# Mutating a minibinder against a DUF86 domain-containing protein

The target was a DUF86 domain-containing protein from unclassified Candidatus Micrarchaeota.

Target sequence: MKQDIVYLKHVLDAIGAIQEYARGVDEVMFVYGEERRTSDAVIRQIEVIGMAVKNLSPALRAAHPRVPWKDIAGMRDKVSHDYMGVDLFQVWEVAKKDLPALKKQVRKITLAEEKIID

Starting binder sequence: EEEEEINEELLRRIGWLLLLYSIRNGADDDVNPEDVPDFIAEYFDDDDDNQDRFNSLLYRYLRERRERRRLYRREYQRYRRERRRRR

Folding the sequences together gives this model.
Amino acid sequence: MKQDIVYLKHVLDAIGAIQEYARGVDEVMFVYGEERRTSDAVIRQIEVIGMAVKNLSPALRAAHPRVPWKDIAGMRDKVSHDYMGVDLFQVWEVAKKDLPALKKQVRKITLAEEKIID
Amino acid sequence: EEEEEINEELLRRIGWLLLLYSIRNGADDDVNPEDVPDFIAEYFDDDDDNQDRFNSLLYRYLRERRERRRLYRREYQRYRRERRRRR
């Protein structure tokens, strides 16, 4: 769907932003909250990823079952705006280990969807 | 082969689900693996042939994470100690 491509690109943009924010950041300092501006920005982009994934069509998600869409969409439901509710260690783990894999998957899906349209 | 591909998919799920767990339940605790399955049950929609495999990978993931946390704490305390001495 044309709407799906918009949200897929939002995911890619958000991952790119996280990777730029994290460039050169010391992981111990991030985990211990010494990089507060960076960690807040990363968390916000993870929420953006969750919202974008939530808006993808059920048909698109069913066609690519290896992506954990439901788990990722859960990031949309952040219930606290306070900095104390999120495990920065786990944020870092997701950003460094899981987002590169998601980026590859979403890029392939986006290219395939673009070929179908026009 | 097939088992490695399933393991990789489950490990990615564990990463996301533990982040979601911390958002809903707060940070800073050593997560008890026995408490996680009730939380994640809402994210397992069908009979999951991989439940035992998921639990095994979860226990390993949390053990390794606890060990890495301990190493990070040592490094952070060393950093703080060295900063106090720089004058």

All structures and changes in binding described here were predicted, and none was measured.

## R68Y+E75M+Y76W

Predicted binding after R68Y+E75M+Y76W was far worse than that of the starting binder, which remained the working design. In binder helix 3, R68 had rested on target F89 and E75 on target V28, while Y76 had covered target V28, M29 and Y32 and hydrogen-bonded to E34. Tryptophan may have fitted the tyrosine's site poorly, but the mutant could not be placed reliably, so the cause stayed open.

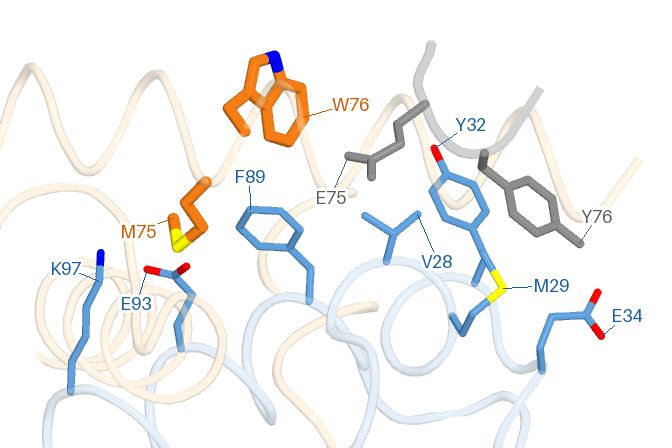
Y76W and E75M laid onto the earlier pose near target V28, M29, Y32 and E34, with old side chains gray, new ones orange and target residues blue. Each close-up shows one of several predicted models, with close polar atoms joined by dashes; the text goes by what most predictions agree on, which may be fewer bonds.

## E5R+L20V+Y61H+E75D

The mutant E5R+L20V+Y61H+E75D showed a large loss in computed affinity. Binder E5 had formed a salt bridge with target R66, L20 had lain against target G74 and M75, Y61 had hydrogen-bonded to target Q90, and E75 had touched target V28. No dependable pose emerged, though one reversed charge and three smaller side chains could have weakened all of these.

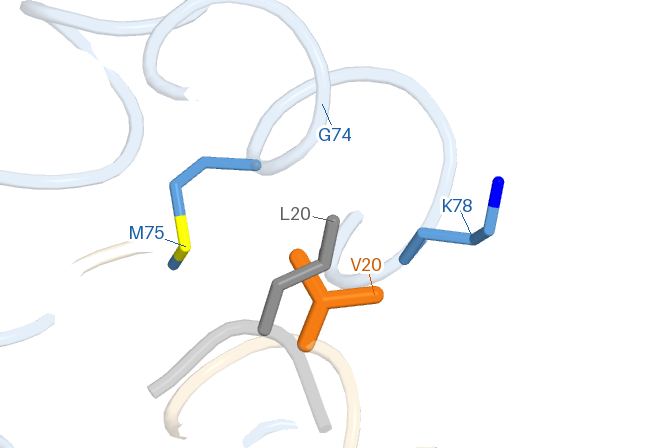
L20V beside target G74, M75 and K78.

## L18N+R24K+A27V+E42P

The binder bearing L18N+R24K+A27V+E42P was predicted to engage the target far less tightly than the working design. Binder L18 had contacted target Q90, loop residue A27 had sat against target V86 and D87, and R24 had lacked a steady partner. Proline may have distorted helix 2, where the E42 backbone had hydrogen-bonded to target K70, but the modelled complex was too uncertain to tell.

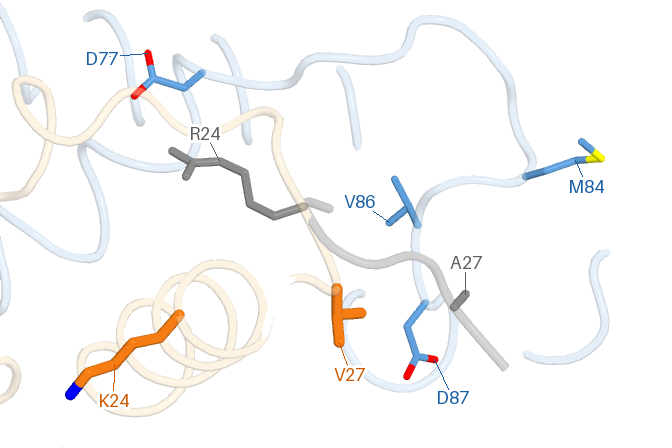
A27V and R24K laid onto the earlier pose near target D77, M84, V86 and D87.

## E9D+L19R+Y72M

Modelled binding after E9D+L19R+Y72M was much weaker than that of the working design. In helix 1, binder L19 had nestled among target I46, M75, Q90, V91 and V94, a largely hydrophobic site where arginine would probably be costly to bury. The other mutations put at risk the salt bridge from E9 to target R66 and removed the Y72 hydroxyl near target E27. Without a trustworthy pose, the new contacts were unknown.

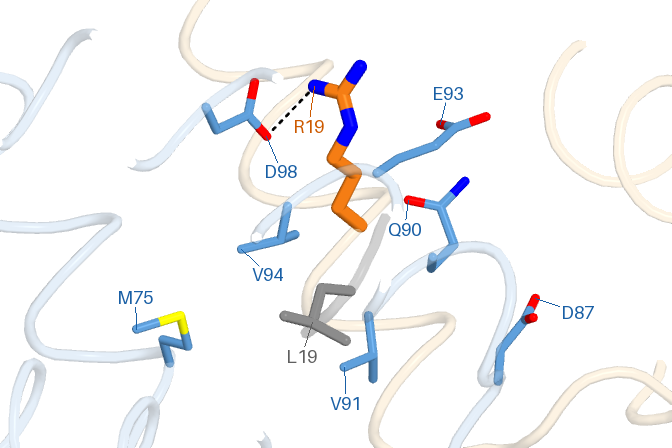
L19R with target M75, Q90, V91 and V94.

## E5R+R12L+R65L+R73Y

For E5R+R12L+R65L+R73Y, the prediction was a loss in affinity. Binder R5 now faced target R66 with a like charge. L65 reached target E93 but gave up the arginine's salt bridge to target D87, hydrogen bond to Q90 and packing against F89. These losses apparently outweighed the new packing of binder L12 against target D98 and A101, while Y73 simply preserved the contacts with target Y32.

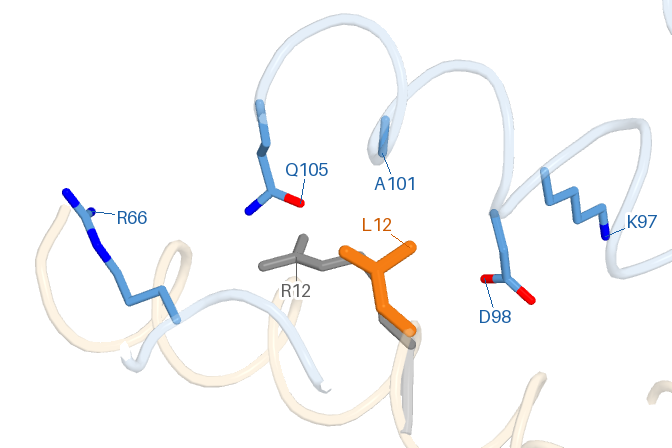
R12L near target K97, D98, A101 and Q105.

## L18Y+Y72M+R73L

With L18Y+Y72M+R73L, the binder was expected to hold the target less tightly than the working design. Binder Y18 added a hydrogen bond to target D87. In helix 3, however, M72 lost the hydrogen bond to target E27 and the contact with V31, and L73 lost the backbone hydrogen bond to target Y32. Binder E5 and E9 also let go of target R66, so the cost may have been spread over both helices.

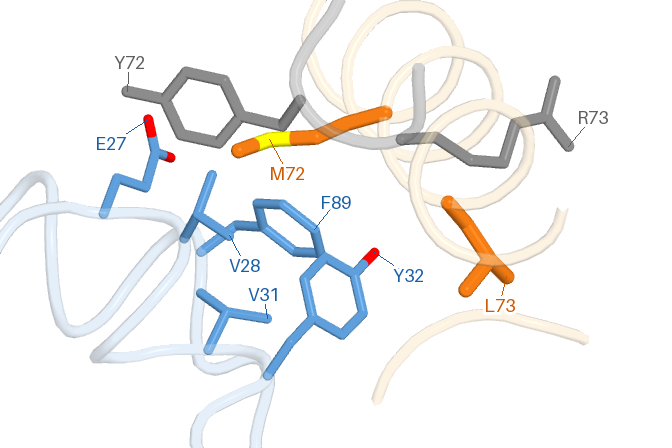
Y72M and R73L against target E27, V28, V31, Y32 and F89.

## E9Y+G15S+I23V+R69Y

Predicted binding after E9Y+G15S+I23V+R69Y was better, and this mutant became the working design. Both tyrosines traded a salt bridge for broader packing, binder Y9 against target R66 and P68, and Y69 against target V31, Y32 and F89. In helix 1, S15 kept the backbone hydrogen bond to target Q90 and used its new hydroxyl to reach target Q90 and D98.

Binder V23 touched target M75 and V86 as well as K78, and the unchanged R12 gained a salt bridge with target D98. Added aromatic surface and hydrogen bonding plausibly both helped, but no single mutation could be credited.

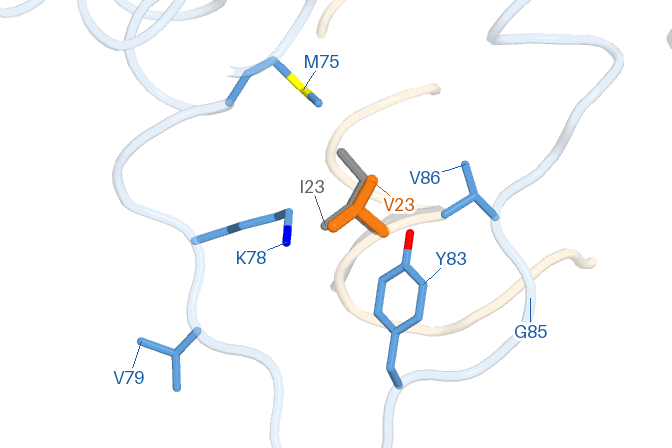
I23V among target M75, K78, V79 and V86.

## E5W+R12K+Y76N

The mutant E5W+R12K+Y76N lost computed affinity relative to the new working design and was set aside. Binder W5 leaned on target R66, but K12 only grazed the surface and lacked the arginine's salt bridge to target D98. N76 kept target Y32 while losing V28, M29 and E34. Both replacements seemed too short to span their sites.

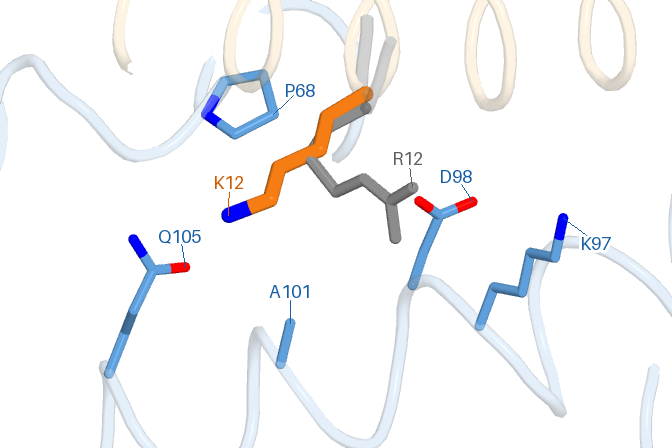
R12K near target P68, D98, A101 and Q105.

## L18V+R24V+Y72L

The binder carrying L18V+R24V+Y72L was predicted to engage the target more tightly and took over as the working design. Binder V18 retained the contact with target Q90. V24, replacing an arginine with no steady partner, settled against target K78, as did binder L20 and Y43. Lysine's long aliphatic stem can accept such nonpolar neighbours, which may explain the gain.

Binder L72 kept target E27 and F89 but lost V28, V31 and the hydrogen bond to E27, so it may have been tolerated rather than helpful.

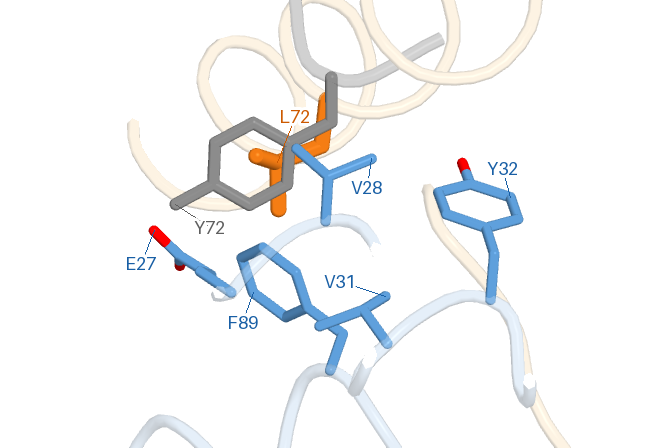
Y72L with target E27, V28, V31 and F89.

## R13M+V24W+R73M

Computed binding after R13M+V24W+R73M was far worse than that of the updated working design, which was kept. Methionine could not replace the salt bridge from binder R13 to target D71, and tryptophan may have crowded the spot where V24 met target K78. Binder R73 had contacted target Y32. No reliable pose was available to test these ideas.

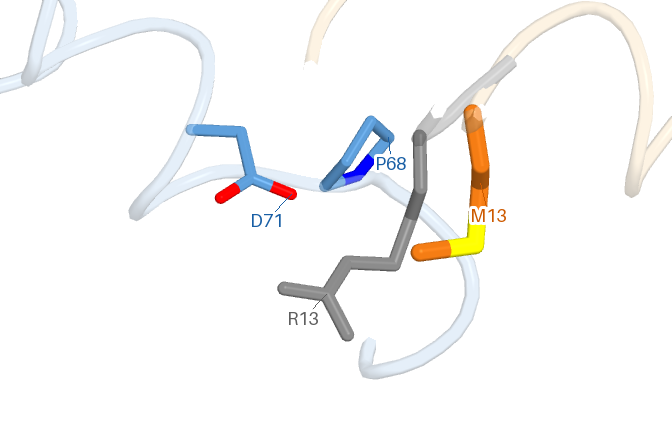
R13M beside target P68 and D71.

## Y9F+L20N+L72A

Modelled against the target, Y9F+L20N+L72A gave a large loss in affinity. Binder F9 still covered target R66 and P68. N20 hydrogen-bonded to the backbone of target D71 but no longer reached K78, and A72 kept target F89 without E27. Binder R65 and R68 also came off target F89. Thinner packing, together with a polar amide against target M75, was a likely cause.

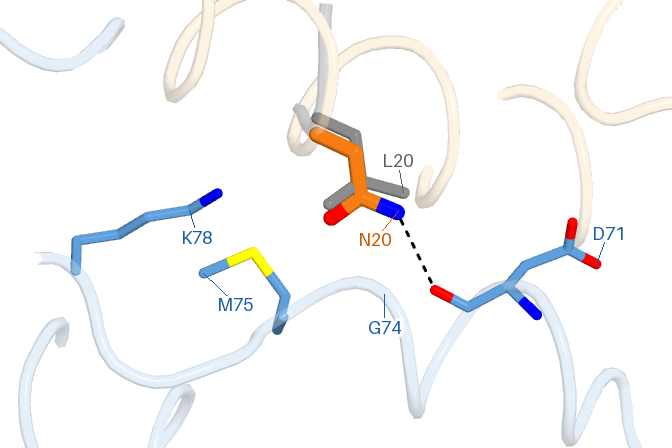
L20N against target D71, G74, M75 and K78.

## Y43F+Y69R+L72A

The binder with Y43F+Y69R+L72A was predicted to bind less tightly than the working design. Lacking a hydroxyl, F43 in helix 2 lost the hydrogen bond to target K78 and shifted to K70 and D71. Binder R69 restored a salt bridge to target D87, but A72 lost target E27 and S22 lost its hydrogen bond to the backbone of target D87. New salt bridges, including one from binder R68 to target E27, apparently did not compensate.

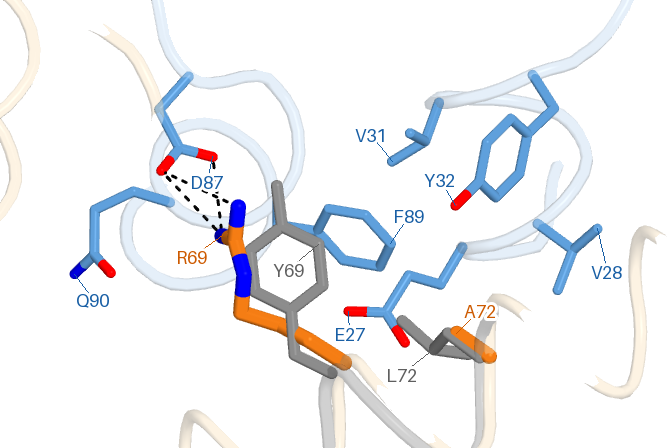
L72A and Y69R near target E27, D87 and F89.

## R13M+L17K+Y61S+R73F

After R13M+L17K+Y61S+R73F, predicted binding fell far below that of the working design. Binder R13 and L17 had both contacted target D71, while Y61 had hydrogen-bonded to target Q90 and R73 had lain on target Y32. The mutant's placement was uncertain. Another large loss involving R13M suggested that its salt bridge mattered, although binder R73 had changed both times too.

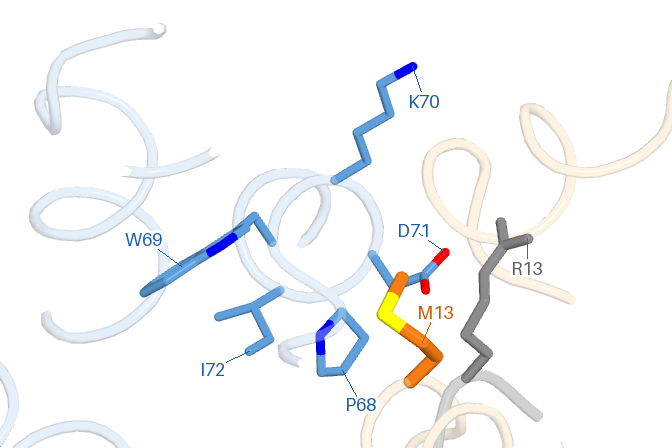
R13M laid onto the earlier pose near target P68, K70 and D71.

## E42P+F44L+Y69E

The mutant E42P+F44L+Y69E showed a drop in expected affinity. Binder P42, like the glutamate in the working design, made no lasting contact, and loop residue L44 lost the phenylalanine's packing against target K70. E69 still touched target F89 but brought a negative charge next to D87, probably turning a hydrogen bond into a repulsion.

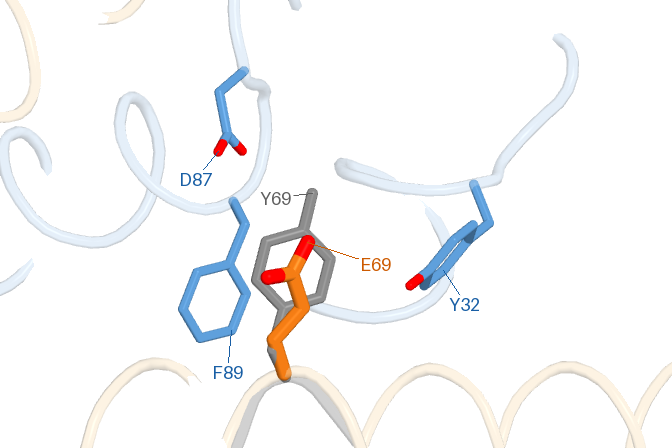
Y69E with target Y32, D87 and F89.

## E5R+L19H+E75L

Bearing E5R+L19H+E75L, the binder was computed to engage the target far less tightly than the working design. Binder H19 left the site formed by target M75, Q90, V91 and V94 and touched D87 instead. R5 lost the salt bridge to target R66, whereas L75 stayed on target V28. Vacating the hydrophobic site seemed the main cost, consistent with the earlier mutant containing L19R.

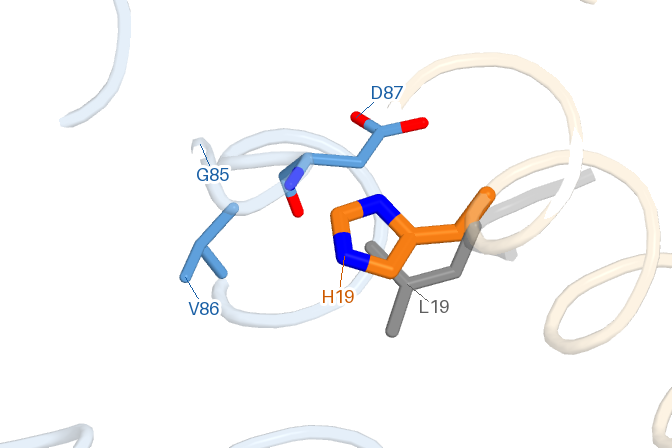
L19H near target G85, V86 and D87, with the old binder laid onto the new pose.

## R13N+V18Y+L20K+F44E

Modelled binding after R13N+V18Y+L20K+F44E was much poorer than that of the working design. Binder Y18 stayed on target Q90, but N13 lost the salt bridge to target D71 and E44 made no steady contact. Of the leucine's partners, K20 retained only target M75. Binder V23 and V24 also came away from target K78, perhaps because the new lysine put a positive charge nearby.

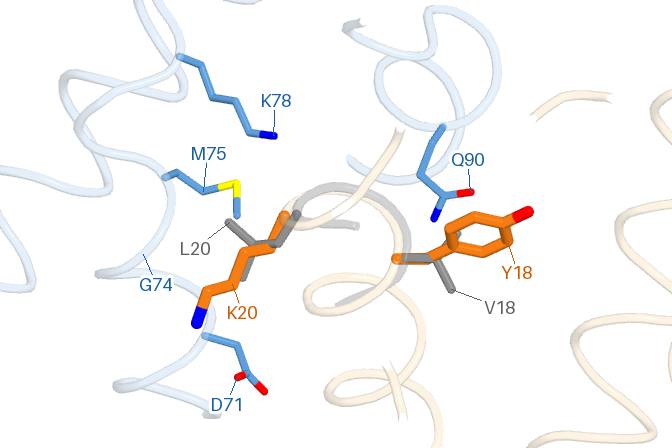
L20K and V18Y with target D71, M75, K78 and Q90.

## Y9R+F44D+R73V

For Y9R+F44D+R73V, the computed result was a large loss in affinity. The mutations removed the binder rings that had lain against target R66, P68 and K70, and shortened the side chain on target Y32. Binder R9 might also have repelled target R66, though no convincing pose was found.

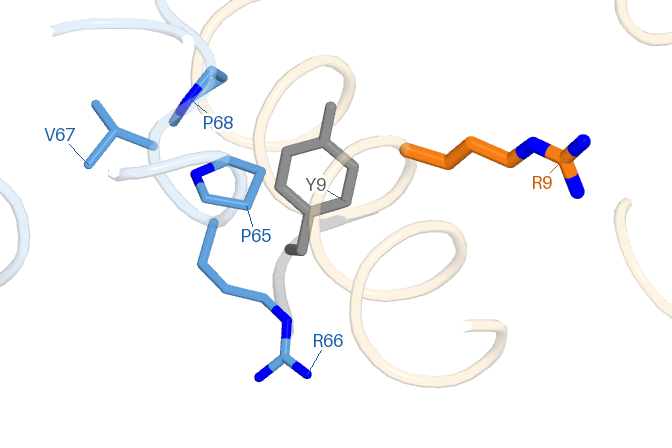
Y9R laid onto the earlier pose beside target P65, R66, V67 and P68.

## Y9R+L19D+L20I

The binder bearing Y9R+L19D+L20I was predicted to hold the target much less tightly than the working design. It had no well-defined pose, but in the previous arrangement binder D19 would have buried a carboxylate among target M75, V91 and V94. R9 would have faced target R66, and the β-branched I20 might have fitted poorly over target G74.

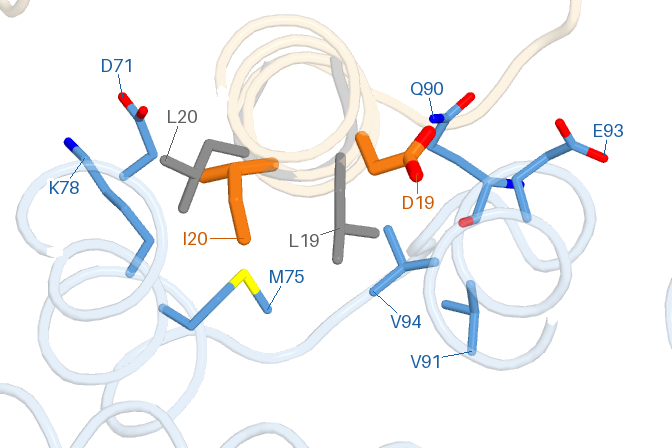
L19D and L20I laid onto the earlier pose near target M75, K78, V91 and V94.

## The final design and what the target wants

The best design combined E9Y+G15S+I23V+R69Y with L18V+R24V+Y72L and was predicted to bind better than the start, with a confidently modelled interface.

Final sequence: EEEEEINEYLLRRISWLVLLYSVVNGADDDVNPEDVPDFIAEYFDDDDDNQDRFNSLLYRYLRERRERYRLLRREYQRYRRERRRRR

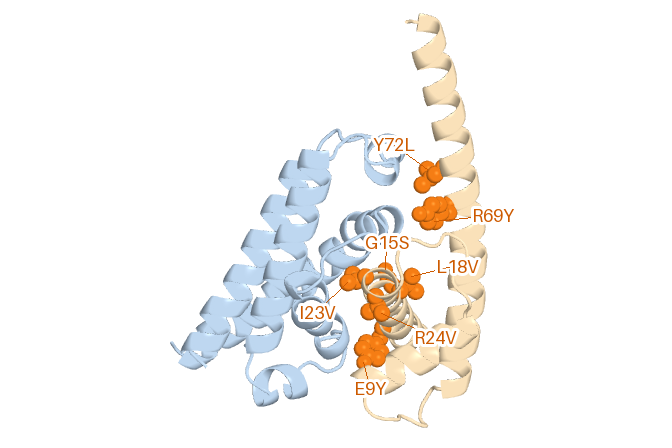
The whole final complex, with the target pale blue, the binder pale orange and side chains that differ from the start as orange spheres.

The predictions favored a hydrophobic face on binder helix 1, with W16, L19 and L20 gathered around target M75. W16 was never varied, but every mutant that replaced either leucine fared far worse, even with valine or isoleucine at position 20. Around that core they favored binder Y9 on target R66 and P68, a small hydroxyl at 15 and valine at 18 by target Q90, and valines at 23 and 24 against target K78. Arginines at binder 12 and 13 paired with target D98 and D71, and aromatics at 43 and 44 met target K78 and K70.

On helix 3, the preferred binder had R65 and Y69 at target D87 and F89, leucine rather than alanine at 72, and R73 and Y76 over target Y32. Since mutations always came in groups, each preference remained an inference. Overall, the predictions argued against polar or charged residues at binder 19 and 20, like charges facing target R66 or D87, and giving up the arginine opposite target D71.